Student: A tyrosine sits in a loop of our target, an archaeal Sm domain-containing protein, beside a strand that can pair with a binder's backbone. We start with a 75-residue minibinder.

Target: MSSEWNVENEHDNRGFEMLNKYIGALVEVRTADGKVLQGRLIDFDPEYFNILLRDVTTSDGRRAPVALISGAAISYILFIGPPEKEEELEEKVMRLLIKDPDLDPETIAKLCNAKVERVNEIILKLRKRGLLPRSHDK

Starting binder: MRSESEVFEFLRELARELQRSGRVYRFQLFVDEDSGEQYVVLEIYLPGSEEPESIVLSLENPDEAVDFVLEIAAR

In silico complex, binder last:
Amino acid sequence: MSSEWNVENEHDNRGFEMLNKYIGALVEVRTADGKVLQGRLIDFDPEYFNILLRDVTTSDGRRAPVALISGAAISYILFIGPPEKEEELEEKVMRLLIKDPDLDPETIAKLCNAKVERVNEIILKLRKRGLLPRSHDK
Amino acid sequence: MRSESEVFEFLRELARELQRSGRVYRFQLFVDEDSGEQYVVLEIYLPGSEEPESIVLSLENPDEAVDFVLEIAAR
Repeated sequence: MSSEWNVENEHDNRGFEMLNKYIGALVEVRTADGKVLQGRLIDFDPEYFNILLRDVTTSDGRRAPVALISGAAISYILFIGPPEKEEELEEKVMRLLIKDPDLDPETIAKLCNAKVERVNEIILKLRKRGLLPRSHDK
Repeated sequence: MRSESEVFEFLRELARELQRSGRVYRFQLFVDEDSGEQYVVLEIYLPGSEEPESIVLSLENPDEAVDFVLEIAAR
């Protein structure tokens, strides 16, 4: 989890904090040789500005489940789609339980248009992090 | 076969070692699979060249991959 280390370094984190908001985003990358790639942003290396992508397709027809592009090979990055809906779902679940701590997971899943298994995983994650009120049967 | 998490770590380590050598900074790494075997295609941009060179690397040993790439870059 190299991203956690970089958040602790305030002078280096201003640009990096912006990139953290885009973890999971669909990006378009133009490389220095003129090729264009698309993929989901998984992580980045703040020292060399390498980026790690999944589900990559390239303008010259390559498909790769995972790719890493060195920072020196990047001409530009465009953020062309929002981060994966997993983070959006977590926020929705958290908001619902803060507002009504007694909601059951099946009801939450219906409200969020999501699988109840996913909602249960998210609730467990949020409780482990201390982000939910303690009133789910109290 | 490597899990997605193991592939991520291989790529991170390979890239860092290449860049920390002070000799290789500009490249792309693509994971590919053929007949159930995973491998890495490195496209590396050497000084004085208009086109990248493609090198196929095994996911087995990142240290051997680094040594091989650095030997090519020294030529």

How does it sit?

Tutor: Its first strand pairs with the target from Val66 to Ser70, and its first helix reaches that tyrosine, Tyr48. Every structure and outcome here is computed, with no experimental check.

Student: I'll spell out binder residues and abbreviate the target's. Take leucine 29 to valine, phenylalanine 30 to serine and valine 41 to alanine. The leucine pairs with Leu68, the phenylalanine rests against Leu37, Arg62, Ala64 and Ala67, and valine 41 grazes Arg62. Do these mutations reduce binding?

Tutor: Yes, sharply, in the prediction, and no reliable pose emerges. All three side chains shrink, perhaps leaving too little nonpolar surface.

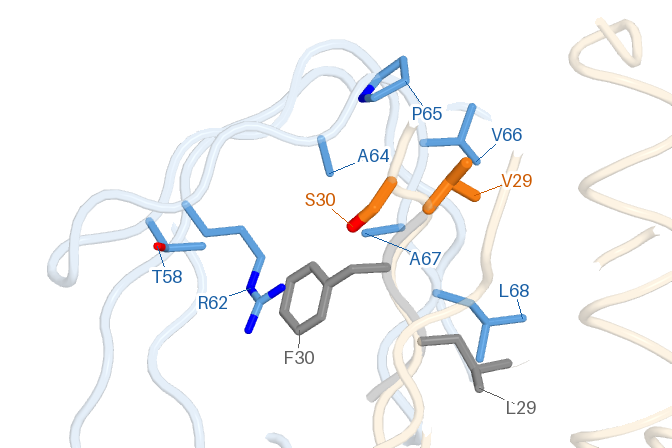
Leucine 29 to valine and phenylalanine 30 to serine, overlaid on the parent's pose near target Ala67 and Leu68, with old side chains gray, new ones orange and target residues blue. Throughout, dashed lines are the polar contacts of just the one model drawn; only those that persist from model to model count as bonds in the text.

Student: Suppose we had tyrosine 25 to phenylalanine, phenylalanine 30 to tyrosine and valine 41 to leucine. Tyrosine 25 touches Tyr48, and its backbone hydrogen-bonds to Ser70. Would the binder be poorer?

Tutor: Yes, far poorer by prediction, with no dependable placement. A hydroxyl at 30 might suit that largely nonpolar patch badly, but the mutations aren't separated.

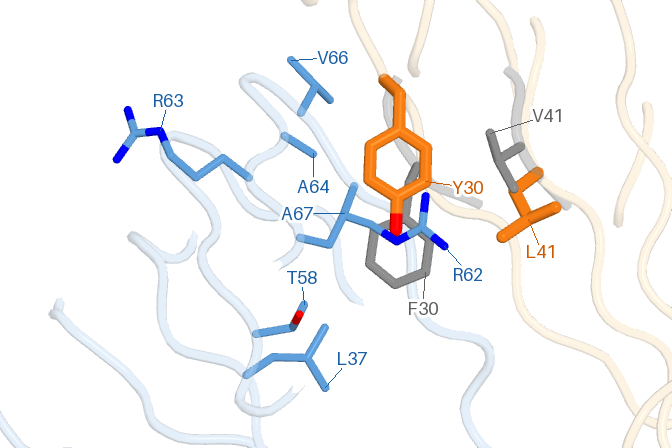
Phenylalanine 30 to tyrosine and valine 41 to leucine, overlaid on the parent's pose near target Leu37 and Arg62.

Student: Phenylalanine 8 contacts Ile42, Leu52 and Val66; glutamine 19 touches Tyr48 and hydrogen-bonds to Asn50; glutamate 71 has no steady partner. True or false: phenylalanine 8 to glutamine, glutamine 19 to asparagine and glutamate 71 to alanine would boost affinity.

Tutor: False; predicted affinity plunges, and the pose is uncertain. Losing the ring or shortening residue 19 could each contribute.

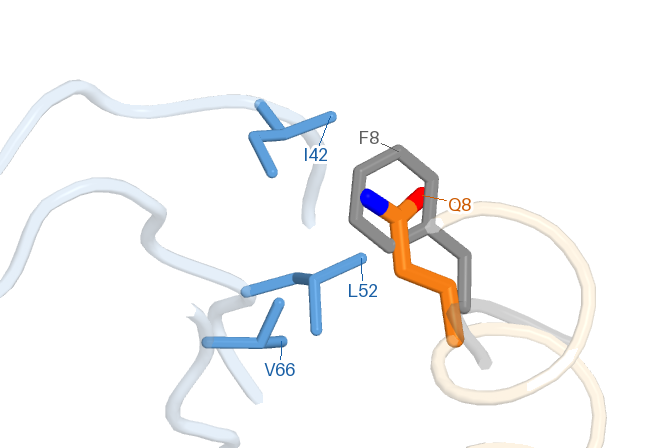
Phenylalanine 8 to glutamine, with target Ile42, Leu52 and Val66.

Student: Does glutamine 19 to serine alone, at that Tyr48 and Asn50 contact, retain less affinity than the parent?

Tutor: Yes, much less is predicted, with no convincing pose. Serine may be too short to serve both partners in this arrangement.

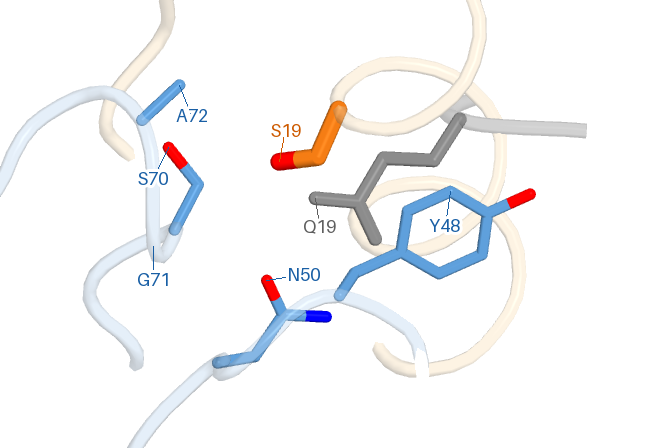
Glutamine 19 to serine, overlaid on the parent's pose near target Tyr48 and Asn50.

Student: Arginine 12, in the first helix, forms a salt bridge with Asp43. Weaker or stronger with arginine 12 to tryptophan?

Tutor: Stronger, as modelled, and this becomes the parent. Tryptophan lies across Asp43, Phe44, Asp45, Asn50, Leu52 and Leu68. Covering that broad surface apparently outweighs the lost charge pair.

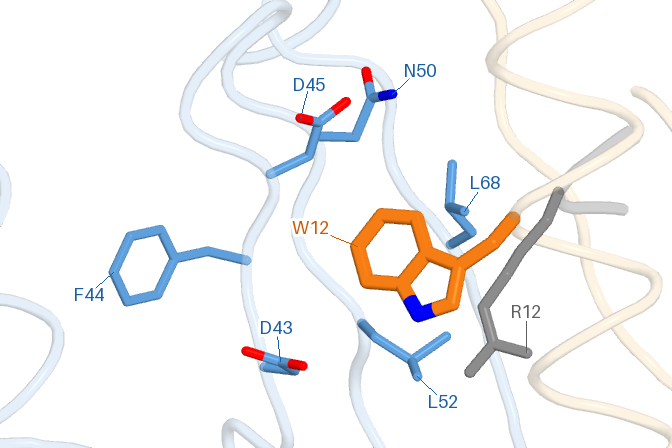
Arginine 12 to tryptophan, with target Asp43, Phe44, Leu52 and Leu68.

Student: Next come glutamate 4 to histidine, arginine 26 to glutamine and phenylalanine 30 to tryptophan. The glutamate touches Leu131, the arginine hydrogen-bonds to Ala72's backbone, and the ring occupies its patch by Leu37. Do they reduce binding?

Tutor: Yes, predicted binding falls. Histidine keeps Leu131, glutamine touches Ala72 and Ala73 without the hydrogen bond, and tryptophan adds Val56. Extra contact needn't mean better fit, though no single mutation can be blamed.

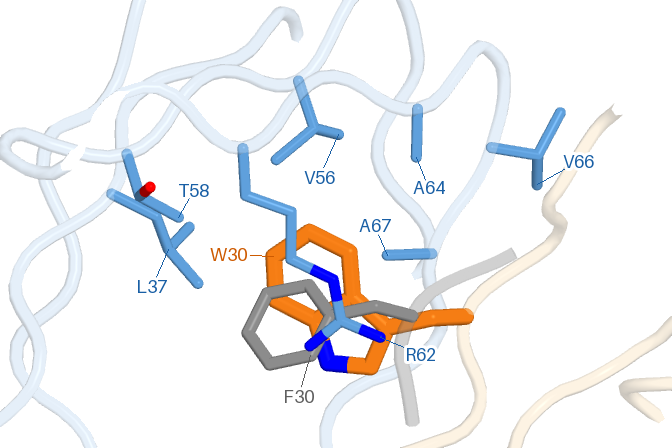
Phenylalanine 30 to tryptophan, with target Leu37, Val56 and Arg62.

Student: Suppose glutamine 19 to tryptophan replaced the amide at Asn50. Would the binder be poorer?

Tutor: Yes, much poorer in the calculation. The ring touches Tyr48 and Ala72, but the Asn50 hydrogen bond goes, as do arginine 20's contacts with Glu47 and Tyr48 and arginine 26's bond to Ala72. The bulk probably disturbs its neighbours.

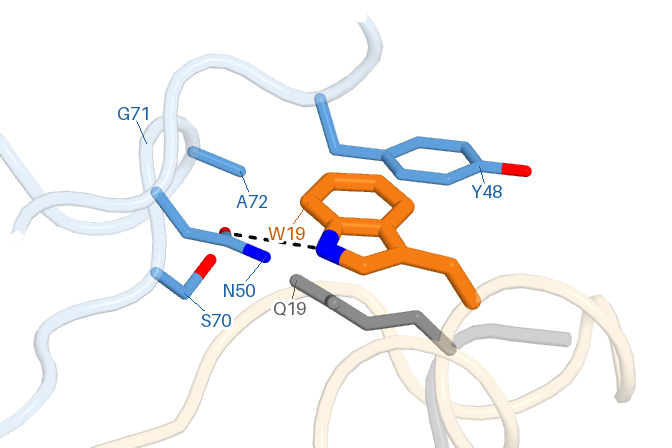
Glutamine 19 to tryptophan, with target Tyr48, Asn50 and Ala72.

Student: Phenylalanine 27 pairs with Ser70, leucine 29 with Leu68, and valine 41 skims Arg62. True or false: phenylalanine 27 to valine, leucine 29 to phenylalanine and valine 41 to threonine would boost affinity.

Tutor: False; computed affinity drops steeply, leaving no trustworthy pose. Backbone pairing may depend on suitably shaped side chains along the strand.

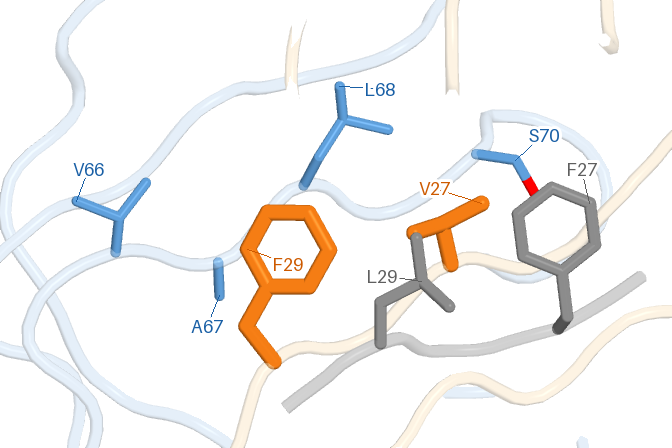
Phenylalanine 27 to valine and leucine 29 to phenylalanine, with target Leu68 and Ser70.

Student: Does glutamine 19 to glutamate, putting a similar shape by Tyr48 and Asn50, retain less affinity?

Tutor: Yes, far less is expected. Tyr48 contact survives, but the pose shifts, and the Asn50 bond, tyrosine 25's bond to Ser70 and arginine 20's contacts disappear. Glutamate cannot donate a hydrogen bond and brings charge near an acidic loop; either might matter.

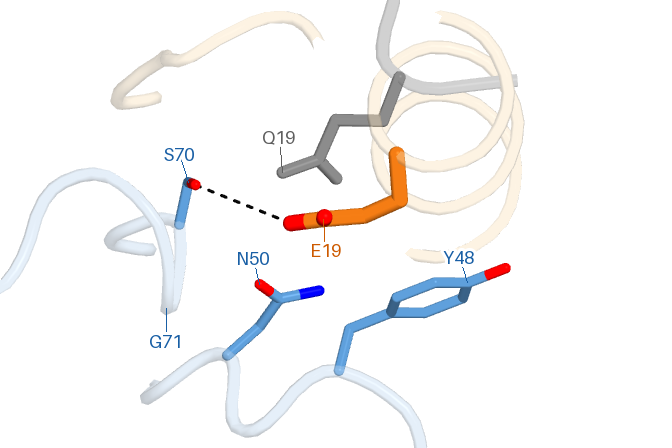
Glutamine 19 to glutamate, with target Tyr48 and Asn50.

Student: Glutamine 28, in the pairing strand, lies against Thr31 and Ile69. Weaker or stronger with glutamine 28 to glycine?

Tutor: Far weaker, by prediction, without a settled pose. Glycine removes the side chain and probably loosens the strand.

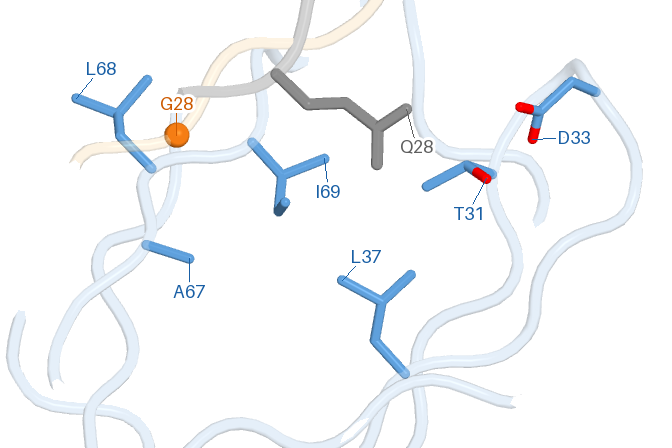
Glutamine 28 to glycine, overlaid on the parent's pose near target Thr31 and Ile69.

Student: Tyrosine 45, in a loop, touches Ala32 and hydrogen-bonds to Asp33. Does tyrosine 45 to arginine reduce binding?

Tutor: No, predicted binding holds, and we keep the parent. Arginine only brushes Asp33, and arginine 20 loses Glu47 and Tyr48, so these contacts seem dispensable.

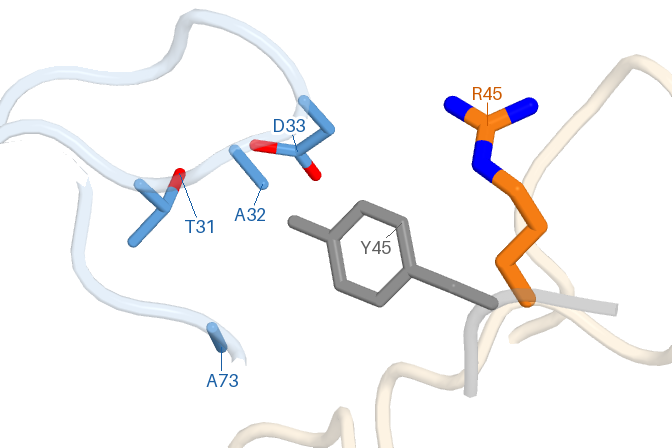
Tyrosine 45 to arginine, with target Ala32 and Asp33.

Student: Suppose we combined phenylalanine 27 to valine, phenylalanine 30 to tryptophan and glutamate 43 to aspartate. The rings meet Ser70 and the Leu37 patch, and the glutamate forms salt bridges with Lys35 and Arg62. A poorer binder?

Tutor: Yes, predicted to be far poorer, with no credible placement. Aspartate may not reach those partners, but both ring mutations also appeared in earlier losing variants.

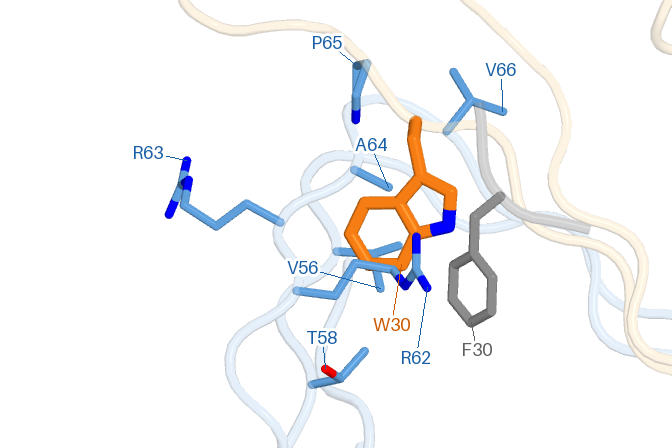
Phenylalanine 30 to tryptophan, overlaid on the parent's pose near target Val56, Thr58 and Arg62.

Student: True or false: leucine 29 to arginine, at the contact with Leu68, would boost affinity.

Tutor: False; modelled affinity collapses, and the pose is unresolved. A charged group likely fits badly against that nonpolar side chain.

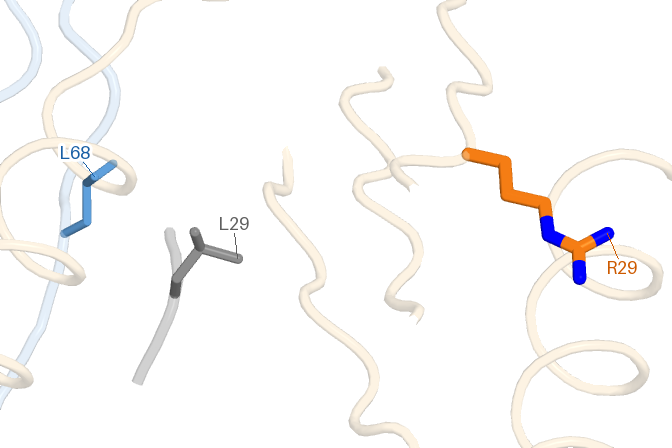
Leucine 29 to arginine, overlaid on the parent's pose beside target Leu68.

Student: Now phenylalanine 8 to glutamate, arginine 26 to glutamate and tyrosine 45 to glutamine. The old residues meet the Leu52 patch, Ala72 and Asp33, respectively. Does this variant retain less affinity?

Tutor: No, it is predicted to hold more, and becomes the parent. Glutamate 8 loses Ile42, keeps Leu52 and Val66, and forms a salt bridge with Arg54. Glutamate 26 touches Ala72 and Ala73, while glutamine 45 has no steady contact. Lys35 trades glutamate 43 for a hydrogen bond with glutamine 28. The Arg54 bridge plausibly helps, but the gain belongs to the whole set.

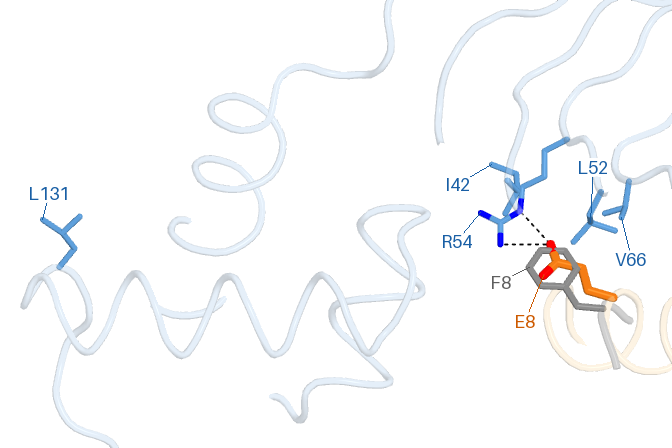
Phenylalanine 8 to glutamate, with target Leu52, Arg54 and Val66.

Student: Arginine 20 now only grazes Tyr48. Weaker or stronger with arginine 20 to leucine?

Tutor: Much weaker in the prediction, with no reliable pose. So faint a contact doesn't explain that loss.

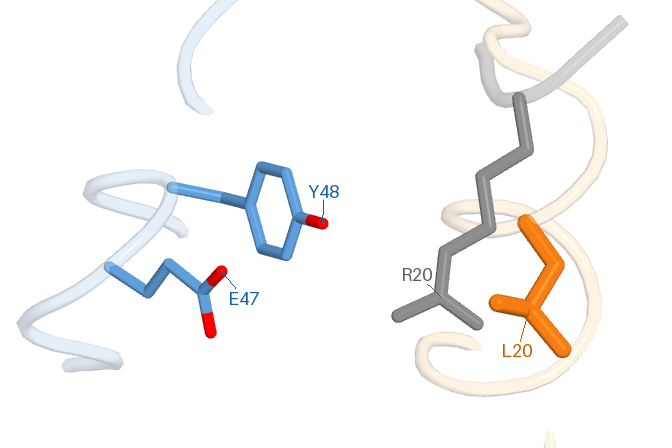
Arginine 20 to leucine, with target Glu47 and Tyr48.

Student: Glutamine 28 touches Thr31 and Ile69 and now hydrogen-bonds to Asp33 and Lys35. Does glutamine 28 to lysine reduce binding?

Tutor: No, computed binding stays about level, and the parent stays. Lysine keeps Thr31 and Ile69 and forms a salt bridge with Asp33, but sits near positive Lys35. Attraction and repulsion may cancel.

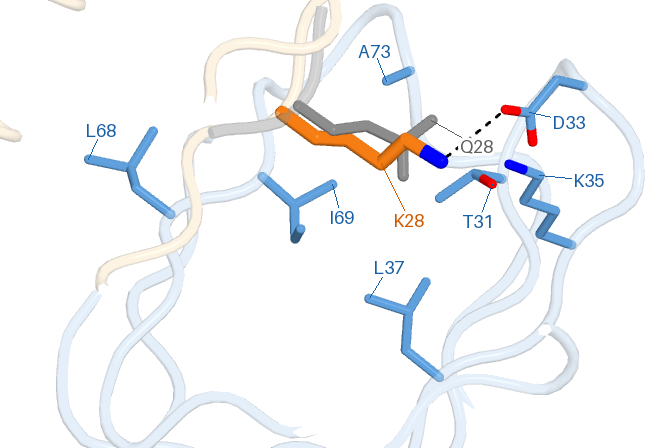
Glutamine 28 to lysine, with target Asp33, Lys35 and Ile69.

Student: Suppose this parent carried glutamine 19 to serine, again at Tyr48 and Asn50. Would it be poorer?

Tutor: Yes, the prediction is poorer. Serine keeps both partners here, but the pose shifts: leucine 11 loses Val66 and Ala67, and glutamate 4 leaves Arg54 and nears negative Asp55. The shorter side chain may reach only by displacing the helix.

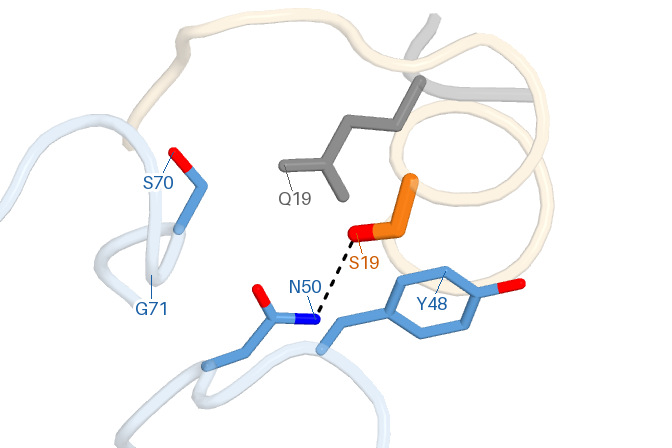
Glutamine 19 to serine, with target Tyr48 and Asn50.

Student: Combine glutamine 19 to serine with leucine 29 to methionine, at Leu68, and serine 58 to aspartate, in a loop without steady contact. True or false: affinity gets a boost.

Tutor: False; predicted affinity falls a long way. Serine again holds Tyr48 and Asn50 in a shifted pose, and aspartate finds no partner. Methionine touches Pro65 and pairs with Val66 instead of Leu68, suggesting the strand has slipped out of register.

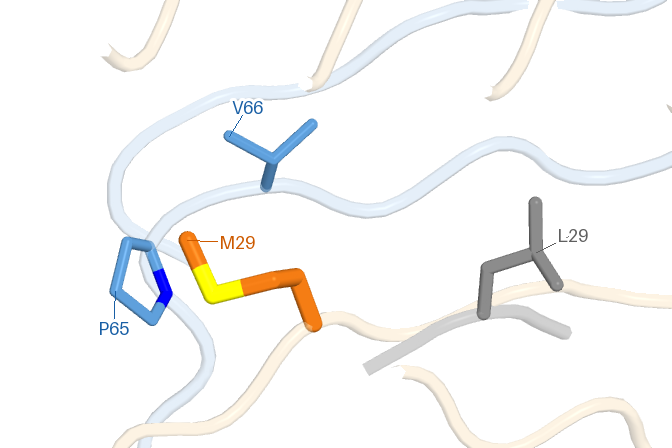
Leucine 29 to methionine, with the parent overlaid on the new pose near target Pro65 and Val66.

Student: Which design comes out best overall?

Tutor: The one carrying arginine 12 to tryptophan, phenylalanine 8 to glutamate, arginine 26 to glutamate and tyrosine 45 to glutamine. It is predicted to bind better than the start, with a confidently modelled interface.

Final binder: MRSESEVEEFLWELARELQRSGRVYEFQLFVDEDSGEQYVVLEIQLPGSEEPESIVLSLENPDEAVDFVLEIAAR

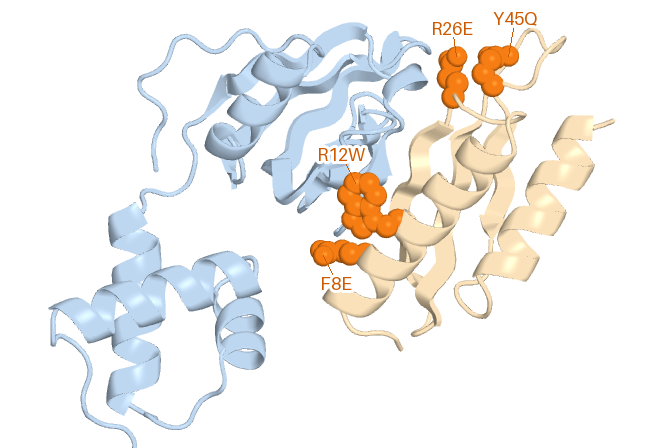
The final complex, target pale blue and binder pale orange, with side chains that differ from the start as orange spheres.

Student: So what does this target want?

Tutor: The predictions favor binder residues 27 to 31 paired in register with the target's Val66 to Ser70. That strand keeps leucine at 29 against Leu68, a long polar side chain at 28, and phenylalanines at 27 and 30, though those rings were only changed in combinations.

On the helix, they favor tryptophan at 12 over Leu52 and Leu68, glutamine at 19 for Tyr48 and Asn50, and arginine kept at 20. Glutamates at 4 and 8 pair with Arg54 in the best design, as glutamate 43 does with Arg62, while position 45 looks tolerant. They disfavor glycine at 28, arginine at 29, leucine at 20, and shorter, bulkier or acidic replacements at 19.